# Nanobody mutations against a transcriptional regulator

The target, a transcriptional regulator: MFKTDAIKYFGNLTKLAEAAGVKLPSASAWGDLIPERRAARLDRVTNGALRYDPVLYQRHNDTRG

The starting nanobody binder, numbered sequentially along its chain: EVQLVESGGGLVQPGGSLRLSCAASGFDFEDFALSWVRQAPGKGLEWIGRIYFGDYTEYNPSLKSLVTISRDNSKNTLYLQMNSLRAEDTATYYCARVDYDGDEDPEGLPNLKYWGQGTTVTVSS

Predicted complex (target, then binder):
């Protein structure tokens, strides 16, 4: 789940943080992807309008870049 | 493409002040946390501070009295104001986008995925 897509769905970062069950500074500090556990929650909360895609999270500690 | 470009470095006298700038592009600037980090010659990276959405800031306790972080979202620009500069503040200063992938609040040094080439500050009489 890309952070930019989730912000677009909820309208702003504040609403995204509320829906994800995190503090606003935590959501602000997220990079391009929402953490997997929060992405799964947001899929449920939105009835799949924001889809959790496990393929985005299959990378492990990959040093190849 | 995420880009961060630092500027405003140079030579300053002890006790002087300097404001550094970081021009950001390639991402929705306001929605991300940003950090300042420095590296003195021959030393490791030192975290200076971080600014979040809504302009909440956190600082390295050792530097809190000397620095102020701010940003202008309309210009996609991050600032570091430094006051009462000393020779030990001589370093290359970097801005970085915070790119945290956990559920917890970030601590210390940011993930170094996106950071600039740096701007050099020299404090010398």

Every structure and binding outcome here is a computational prediction, not a measurement.

## F to Y at position 53, D to E at position 105

Q: Does this binder variant retain less predicted affinity than the starting design?

A: No, it is predicted to hold more, and both mutations carry forward. In CDR2, Y53 keeps phenylalanine's contacts with target L13, L24 and S28. In CDR3, the longer E105 reaches target K23 and P25, and hydrogen-bonds to S26 through its backbone instead of its side chain. Either mutation could supply the gain.

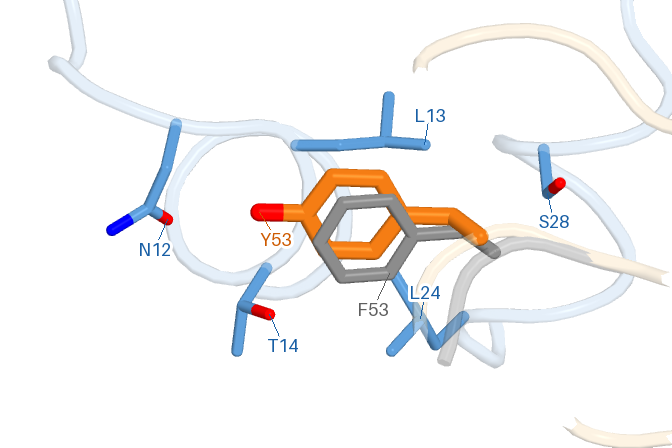
F to Y at position 53, old side chain gray and new orange, with target L13, L24 and S28 in blue. Only one of the repeated predictions is pictured each time, with dashes for its possible hydrogen bonds; the description keeps to bonds found in a majority of the models.

## D to Y at position 31, V to D at position 98

Q: Would these mutations leave the nanobody binding any differently from the best design so far?

A: No, essentially no differently in the prediction, so neither is kept. In CDR1, Y31 adds target L13 to the existing contacts with K3 and I7. Binder D98 rests against target A29 as valine does, while binder D99 loses its hydrogen bond to target G31. A gain and a loss may cancel.

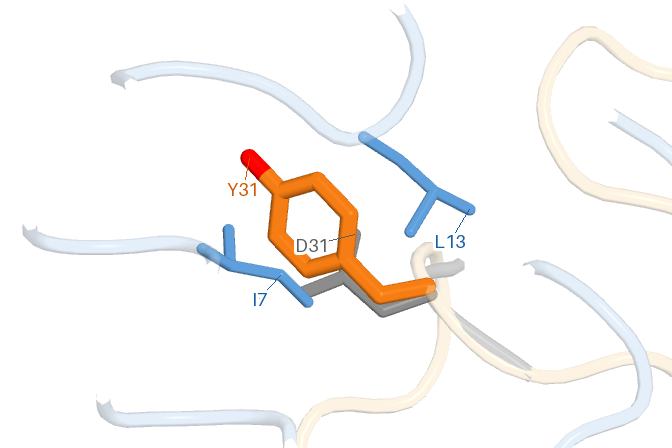
D to Y at position 31, with target I7 and L13.

## E to M at position 105, P to F at position 106

Q: Suppose I introduce both into CDR3. What happens to binding?

A: Predicted binding decreases sharply. In the best design so far, E105 meets target K23, P25 and S26, and P106 lies against target A29. The variant cannot be placed reliably, so its contacts are unknown. Losing proline's rigid ring may unsettle the loop.

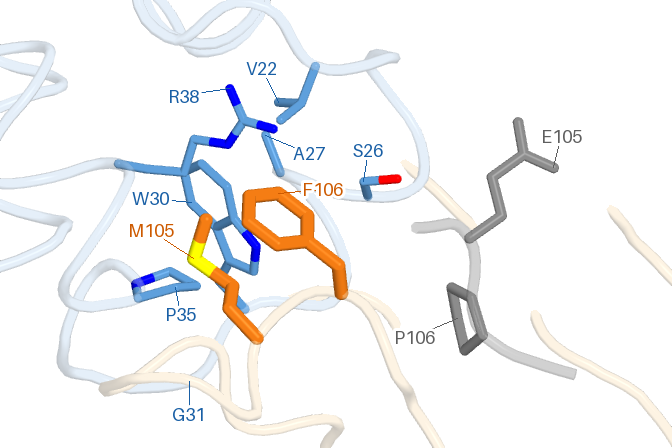
E to M at position 105 and P to F at position 106, overlaid on the earlier pose, with target S26, W30 and R38.

## Y to Q at position 53, E to Y at position 105

Q: Does this variant retain less predicted affinity than the best design so far?

A: Yes, it is predicted to retain less. Binder Q53 keeps target L13 and S28 but loses L24, plausibly because a polar amide covers leucines less well than a ring. Binder Y105 gives up target K23 and P25 and only grazes S26. Binder Y52 also parts from target S28, and binder G102 loses its bond to target W30.

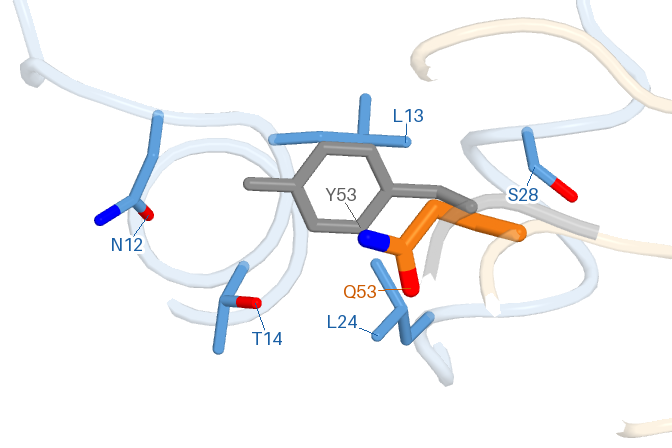
Y to Q at position 53, with target L13, L24 and S28.

## A to N at position 33, D to N at position 103

Q: Would two asparagines here change binding relative to the best design so far?

A: Yes, modelled binding is much weaker, and no dependable pose emerges. Beforehand, binder A33 sits against target S28 and A29, and binder D103 forms salt bridges with target R37 and R38. Asparagine adds bulk at the first site and removes charge at the second, but the two effects cannot be separated.

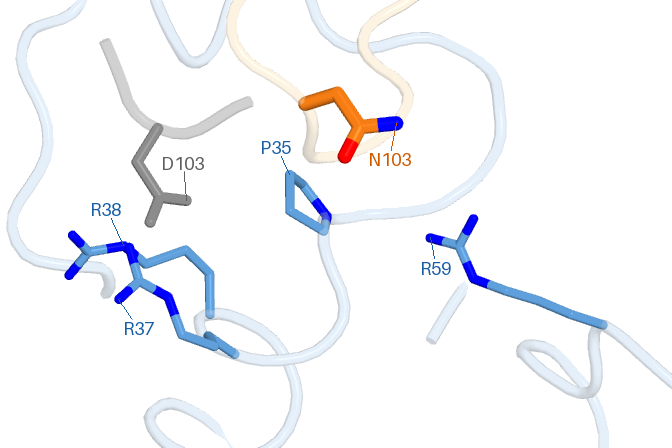
D to N at position 103, overlaid on the earlier pose, with target R37 and R38.

## Y to W at position 56, D to Y at position 103

Q: Say I make these two mutations. What happens to binding?

A: Computed binding decreases. In the best design so far, Y56 leans on target P25 and D103 pairs with target R37 and R38. Neither replacement keeps a lasting contact. Binder G102 and E105 also lose their backbone hydrogen bonds to target W30 and S26, suggesting that this stretch of CDR3 loosens.

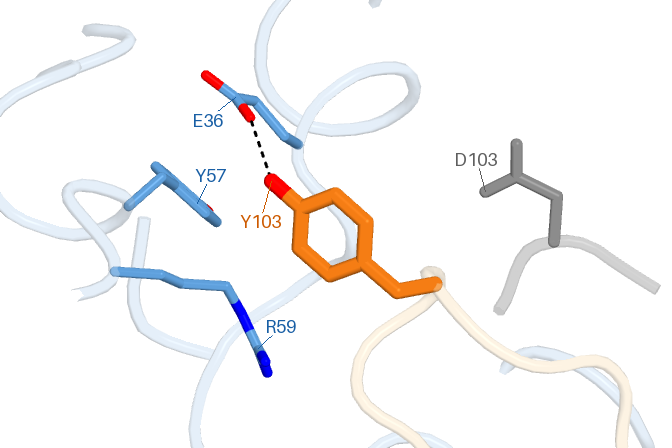
D to Y at position 103, the earlier binder overlaid on the new pose, with target E36, Y57 and R59.

## A to S at position 33, P to E at position 110

Q: Is this variant expected to retain less affinity than the best design so far?

A: No, it is expected to hold more, and both mutations carry forward. Binder S33 keeps the backbone pairing with target S28, while its small hydroxyl adds hydrogen bonds to S28 and the A29 backbone. These may outweigh the bonds lost from binder D99 and E105 to target G31 and S26. Binder position 110 has no stable target contact either way, though an indirect contribution is possible.

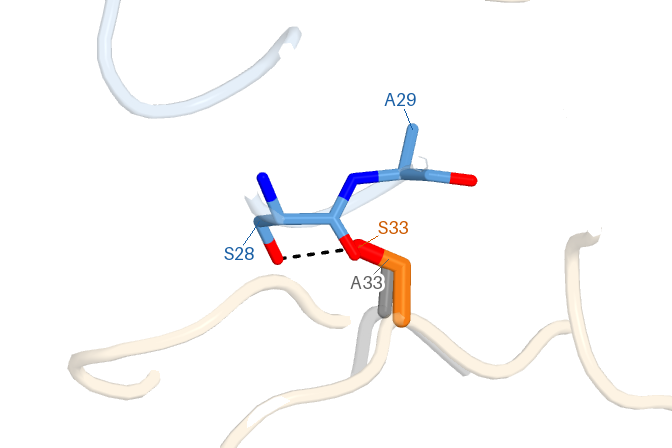
A to S at position 33, with target S28 and A29.

## Y to R at position 52, Y to W at position 100

Q: Would this pair leave the nanobody binding differently from the best design so far?

A: Yes, far more weakly in the prediction, with no trustworthy pose. Binder Y52 normally covers target P25 and S28, while binder Y100 lies on target A29 and pairs with the backbone of A29 and G31. A flexible, charged arginine or a larger ring may fit this close approach poorly.

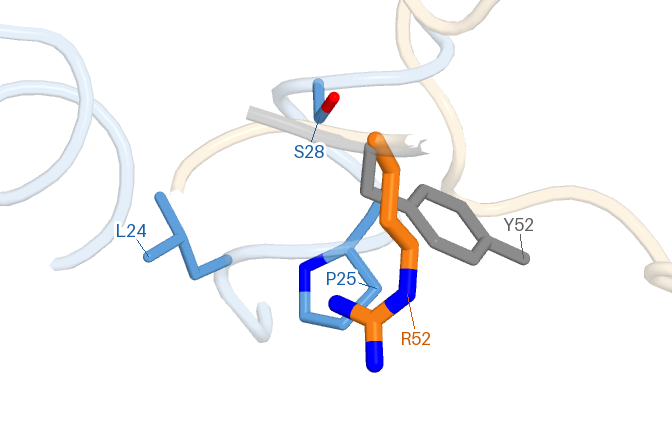
Y to R at position 52, overlaid on the earlier pose, with target L24, P25 and S28.

## Y to R at position 100, E to R at position 104

Q: Suppose I put both arginines into CDR3. What happens to binding?

A: Predicted binding falls far below the best design so far, and the pose is uncertain. The mutations remove the Y100 ring from target A29 and replace E104, which only brushes target S26. Added positive charge may be unwelcome in a loop that approaches target R37 and R38.

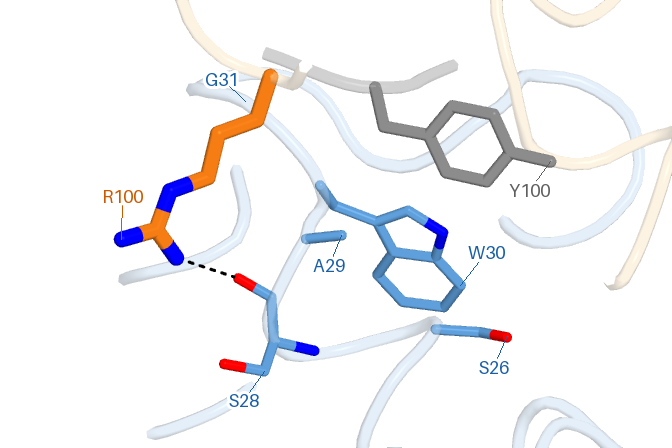
Y to R at position 100, with target A29, W30 and G31.

## Y to I at position 52, E to L at position 105

Q: Does this variant retain less modelled affinity than the best design so far?

A: Yes, much less in the model. Both new side chains still touch target P25, but binder position 52 loses target S28, and binder P106 leaves target A29. Binder D99 regains its bond to target G31. Isoleucine may be too small to replace the flat ring, although these modest shifts hardly explain so large a drop.

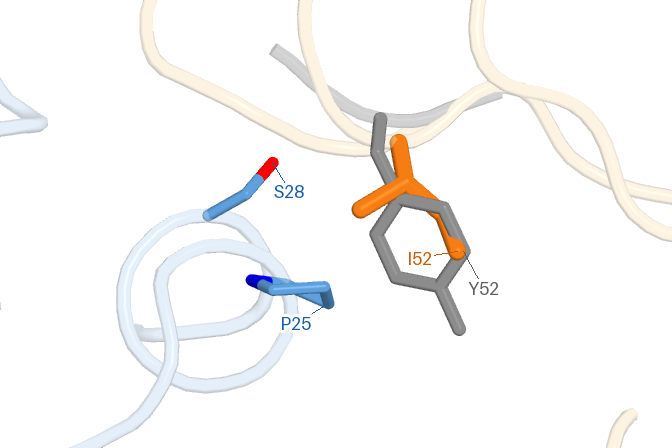
Y to I at position 52, with target P25 and S28.

## F to I at position 29, V to D at position 98

Q: Would this design bind any differently from the best design so far?

A: Yes, it is predicted to bind far more weakly, and its placement is unresolved. Binder F29 has no regular target contact but may support CDR1 from within, while binder V98 touches target A29. Aspartate at 98 is tolerated alongside Y31 in an earlier design, which casts suspicion on I29 without isolating it.

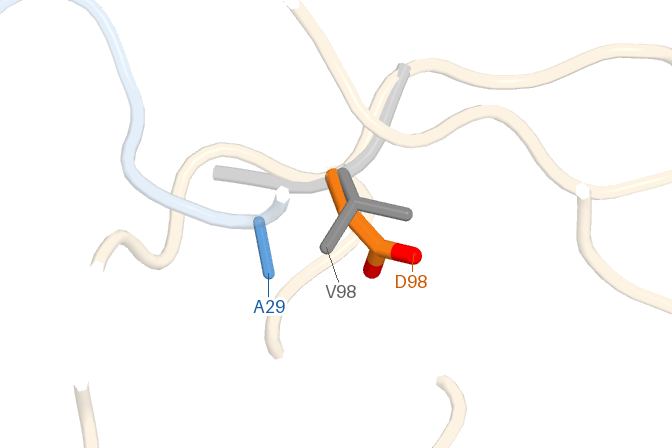
V to D at position 98, overlaid on the earlier pose, with target A29.

## D to W at position 101, Y to H at position 114

Q: If I introduce these into the best design so far, what happens to binding?

A: Computed binding decreases steeply, leaving no reliable pose. Binder D101 only skims target P35 and N61, and binder Y114 just reaches target D32. Such light contacts do not explain the loss, which may reflect an altered CDR3 shape.

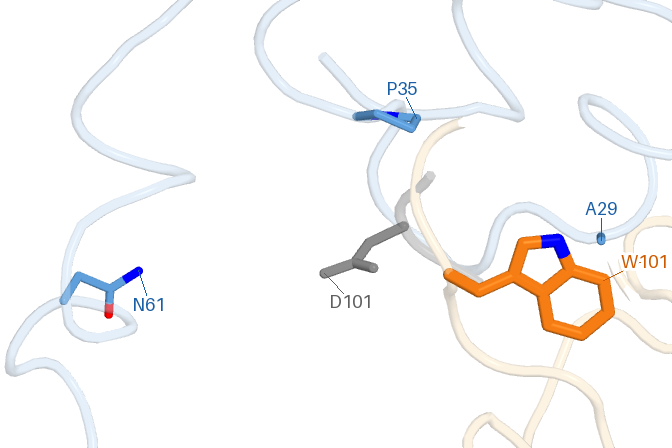
D to W at position 101, with target A29, P35 and N61.

## D to Q at position 31, N to G at position 111

Q: Does this variant retain less predicted affinity than the best design so far?

A: No, it is predicted to hold more, and both mutations carry forward. Binder Q31 meets target K3 and I7 just as aspartate does, and binder position 111 still makes no persistent contact. Binder E105 recovers its backbone bond to target S26, while binder Y100 loses one to target G31. This exchange leaves the gain unexplained, though glycine might let CDR3 settle more easily.

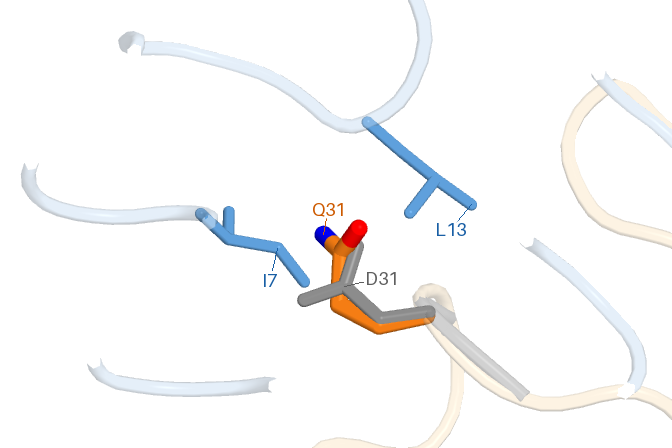
D to Q at position 31, with target I7 and L13.

## D to W at position 103, E to V at position 105

Q: Would replacing both acids leave binding different from the best design so far?

A: No, predicted binding is essentially the same, so neither mutation is kept. Binder W103 gives up the salt bridges but lies against target R37, and an indole against arginine may compensate. Binder V105 still touches target P25. Backbone bonding to target S26 passes to binder E104, while binder G102 loses its bond to target W30.

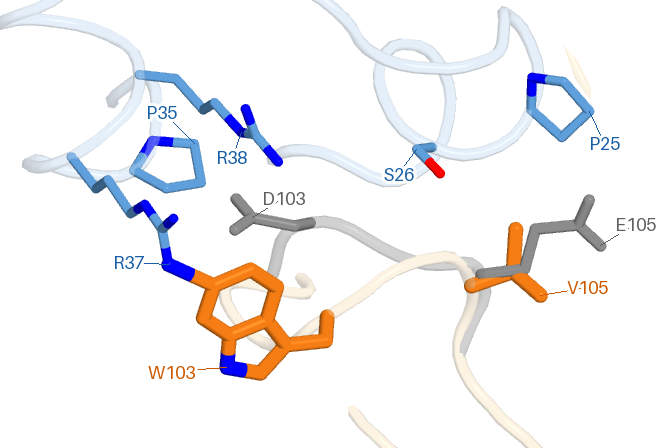
D to W at position 103 and E to V at position 105, with target P25, S26, R37 and R38.

## S to Y at position 33, Y to F at position 53

Q: Say I make both mutations. What happens to binding?

A: Modelled binding drops far below the best design so far. Binder Y33 spreads over target P25, S28 and A29 but lacks serine's side-chain hydrogen bonds. Binder F53 keeps both target leucines yet loses its backbone bond to target S28. Since F53 makes that bond in the starting design, crowding by Y33 is the likelier cause.

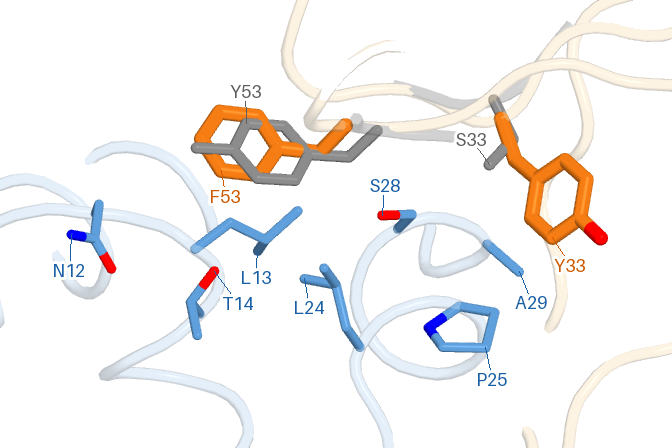
S to Y at position 33 and Y to F at position 53, with target L13, L24, S28 and A29.

## Y to D at position 53, G to M at position 102

Q: Is this variant expected to retain less affinity than the best design so far?

A: Yes, it is expected to retain less. Binder D53, like glutamine before it, loses target L24, again suggesting that the leucines prefer a ring. Binder M102 preserves the backbone bond to target W30. Elsewhere, binder S33 gains a bond to target A29, and binder E105 loses one to target S26.

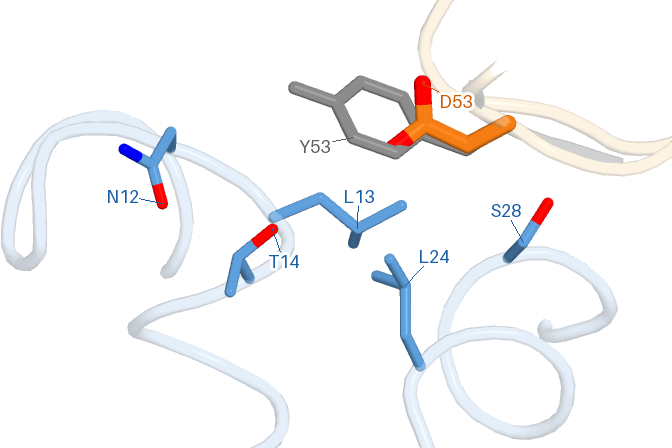
Y to D at position 53, with target L13, L24 and S28.

## Q to Y at position 31, E to Y at position 105

Q: Would two tyrosines here leave the nanobody binding differently from the best design so far?

A: Yes, more weakly, according to the prediction. Binder Y31 adds target L13 and binder Y105 adds target K23. However, the backbone bonds from binder positions 102 and 105 to target W30 and S26 disappear, and binder D103 no longer rests against target R38. The added surface apparently does not repay those losses.

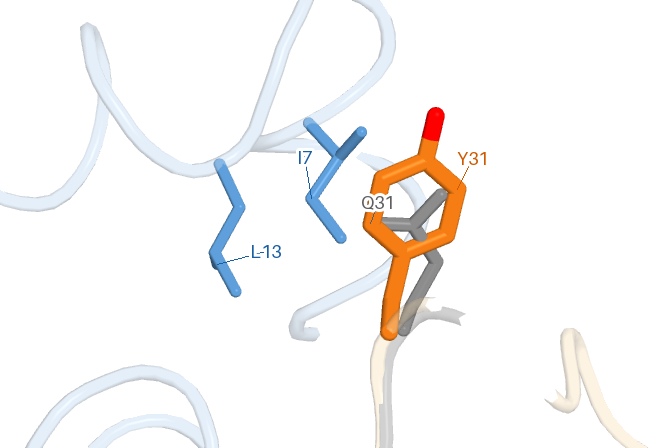
Q to Y at position 31, with target I7 and L13.

## The final design and what the target wants

The best design overall carries Q31, S33, Y53, E105, E110 and G111. It is predicted to bind far better than the start, with a confidently modelled interface.

Its sequence: EVQLVESGGGLVQPGGSLRLSCAASGFDFEQFSLSWVRQAPGKGLEWIGRIYYGDYTEYNPSLKSLVTISRDNSKNTLYLQMNSLRAEDTATYYCARVDYDGDEEPEGLEGLKYWGQGTTVTVSS

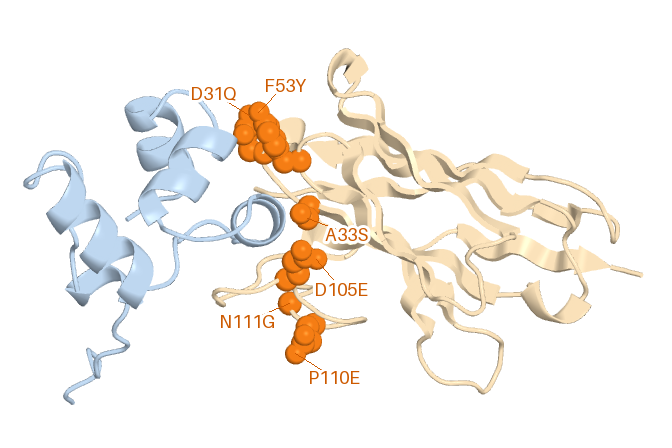
The final complex, target pale blue and binder pale orange, with side chains that differ from the start as orange spheres.

Because the mutations come in pairs, preferences at single positions are inferences. The predictions favor a small hydrogen-bonding side chain at binder position 33, beside target S28. They also favor aromatic rings at binder position 53 over target L13 and L24, at 52 and 56 against target P25, and tyrosine at 100 on target A29. Binder Q31 and F32 cover target K3, and binder R97 pairs with target D32.

Further along CDR3, the predictions favor backbone bonds to target S26 and W30, with binder E105 beside target P25 and binder D103 facing target R37 and R38. The acids are not indispensable, since W103 with V105 does about as well.

In the binder, the predictions argue against bulk at 33, polar side chains without a ring at 53, and replacing Y52 or Y100. They also suggest caution with residues that may shape the loops, such as F29, D101 and P106, even where these touch the target little.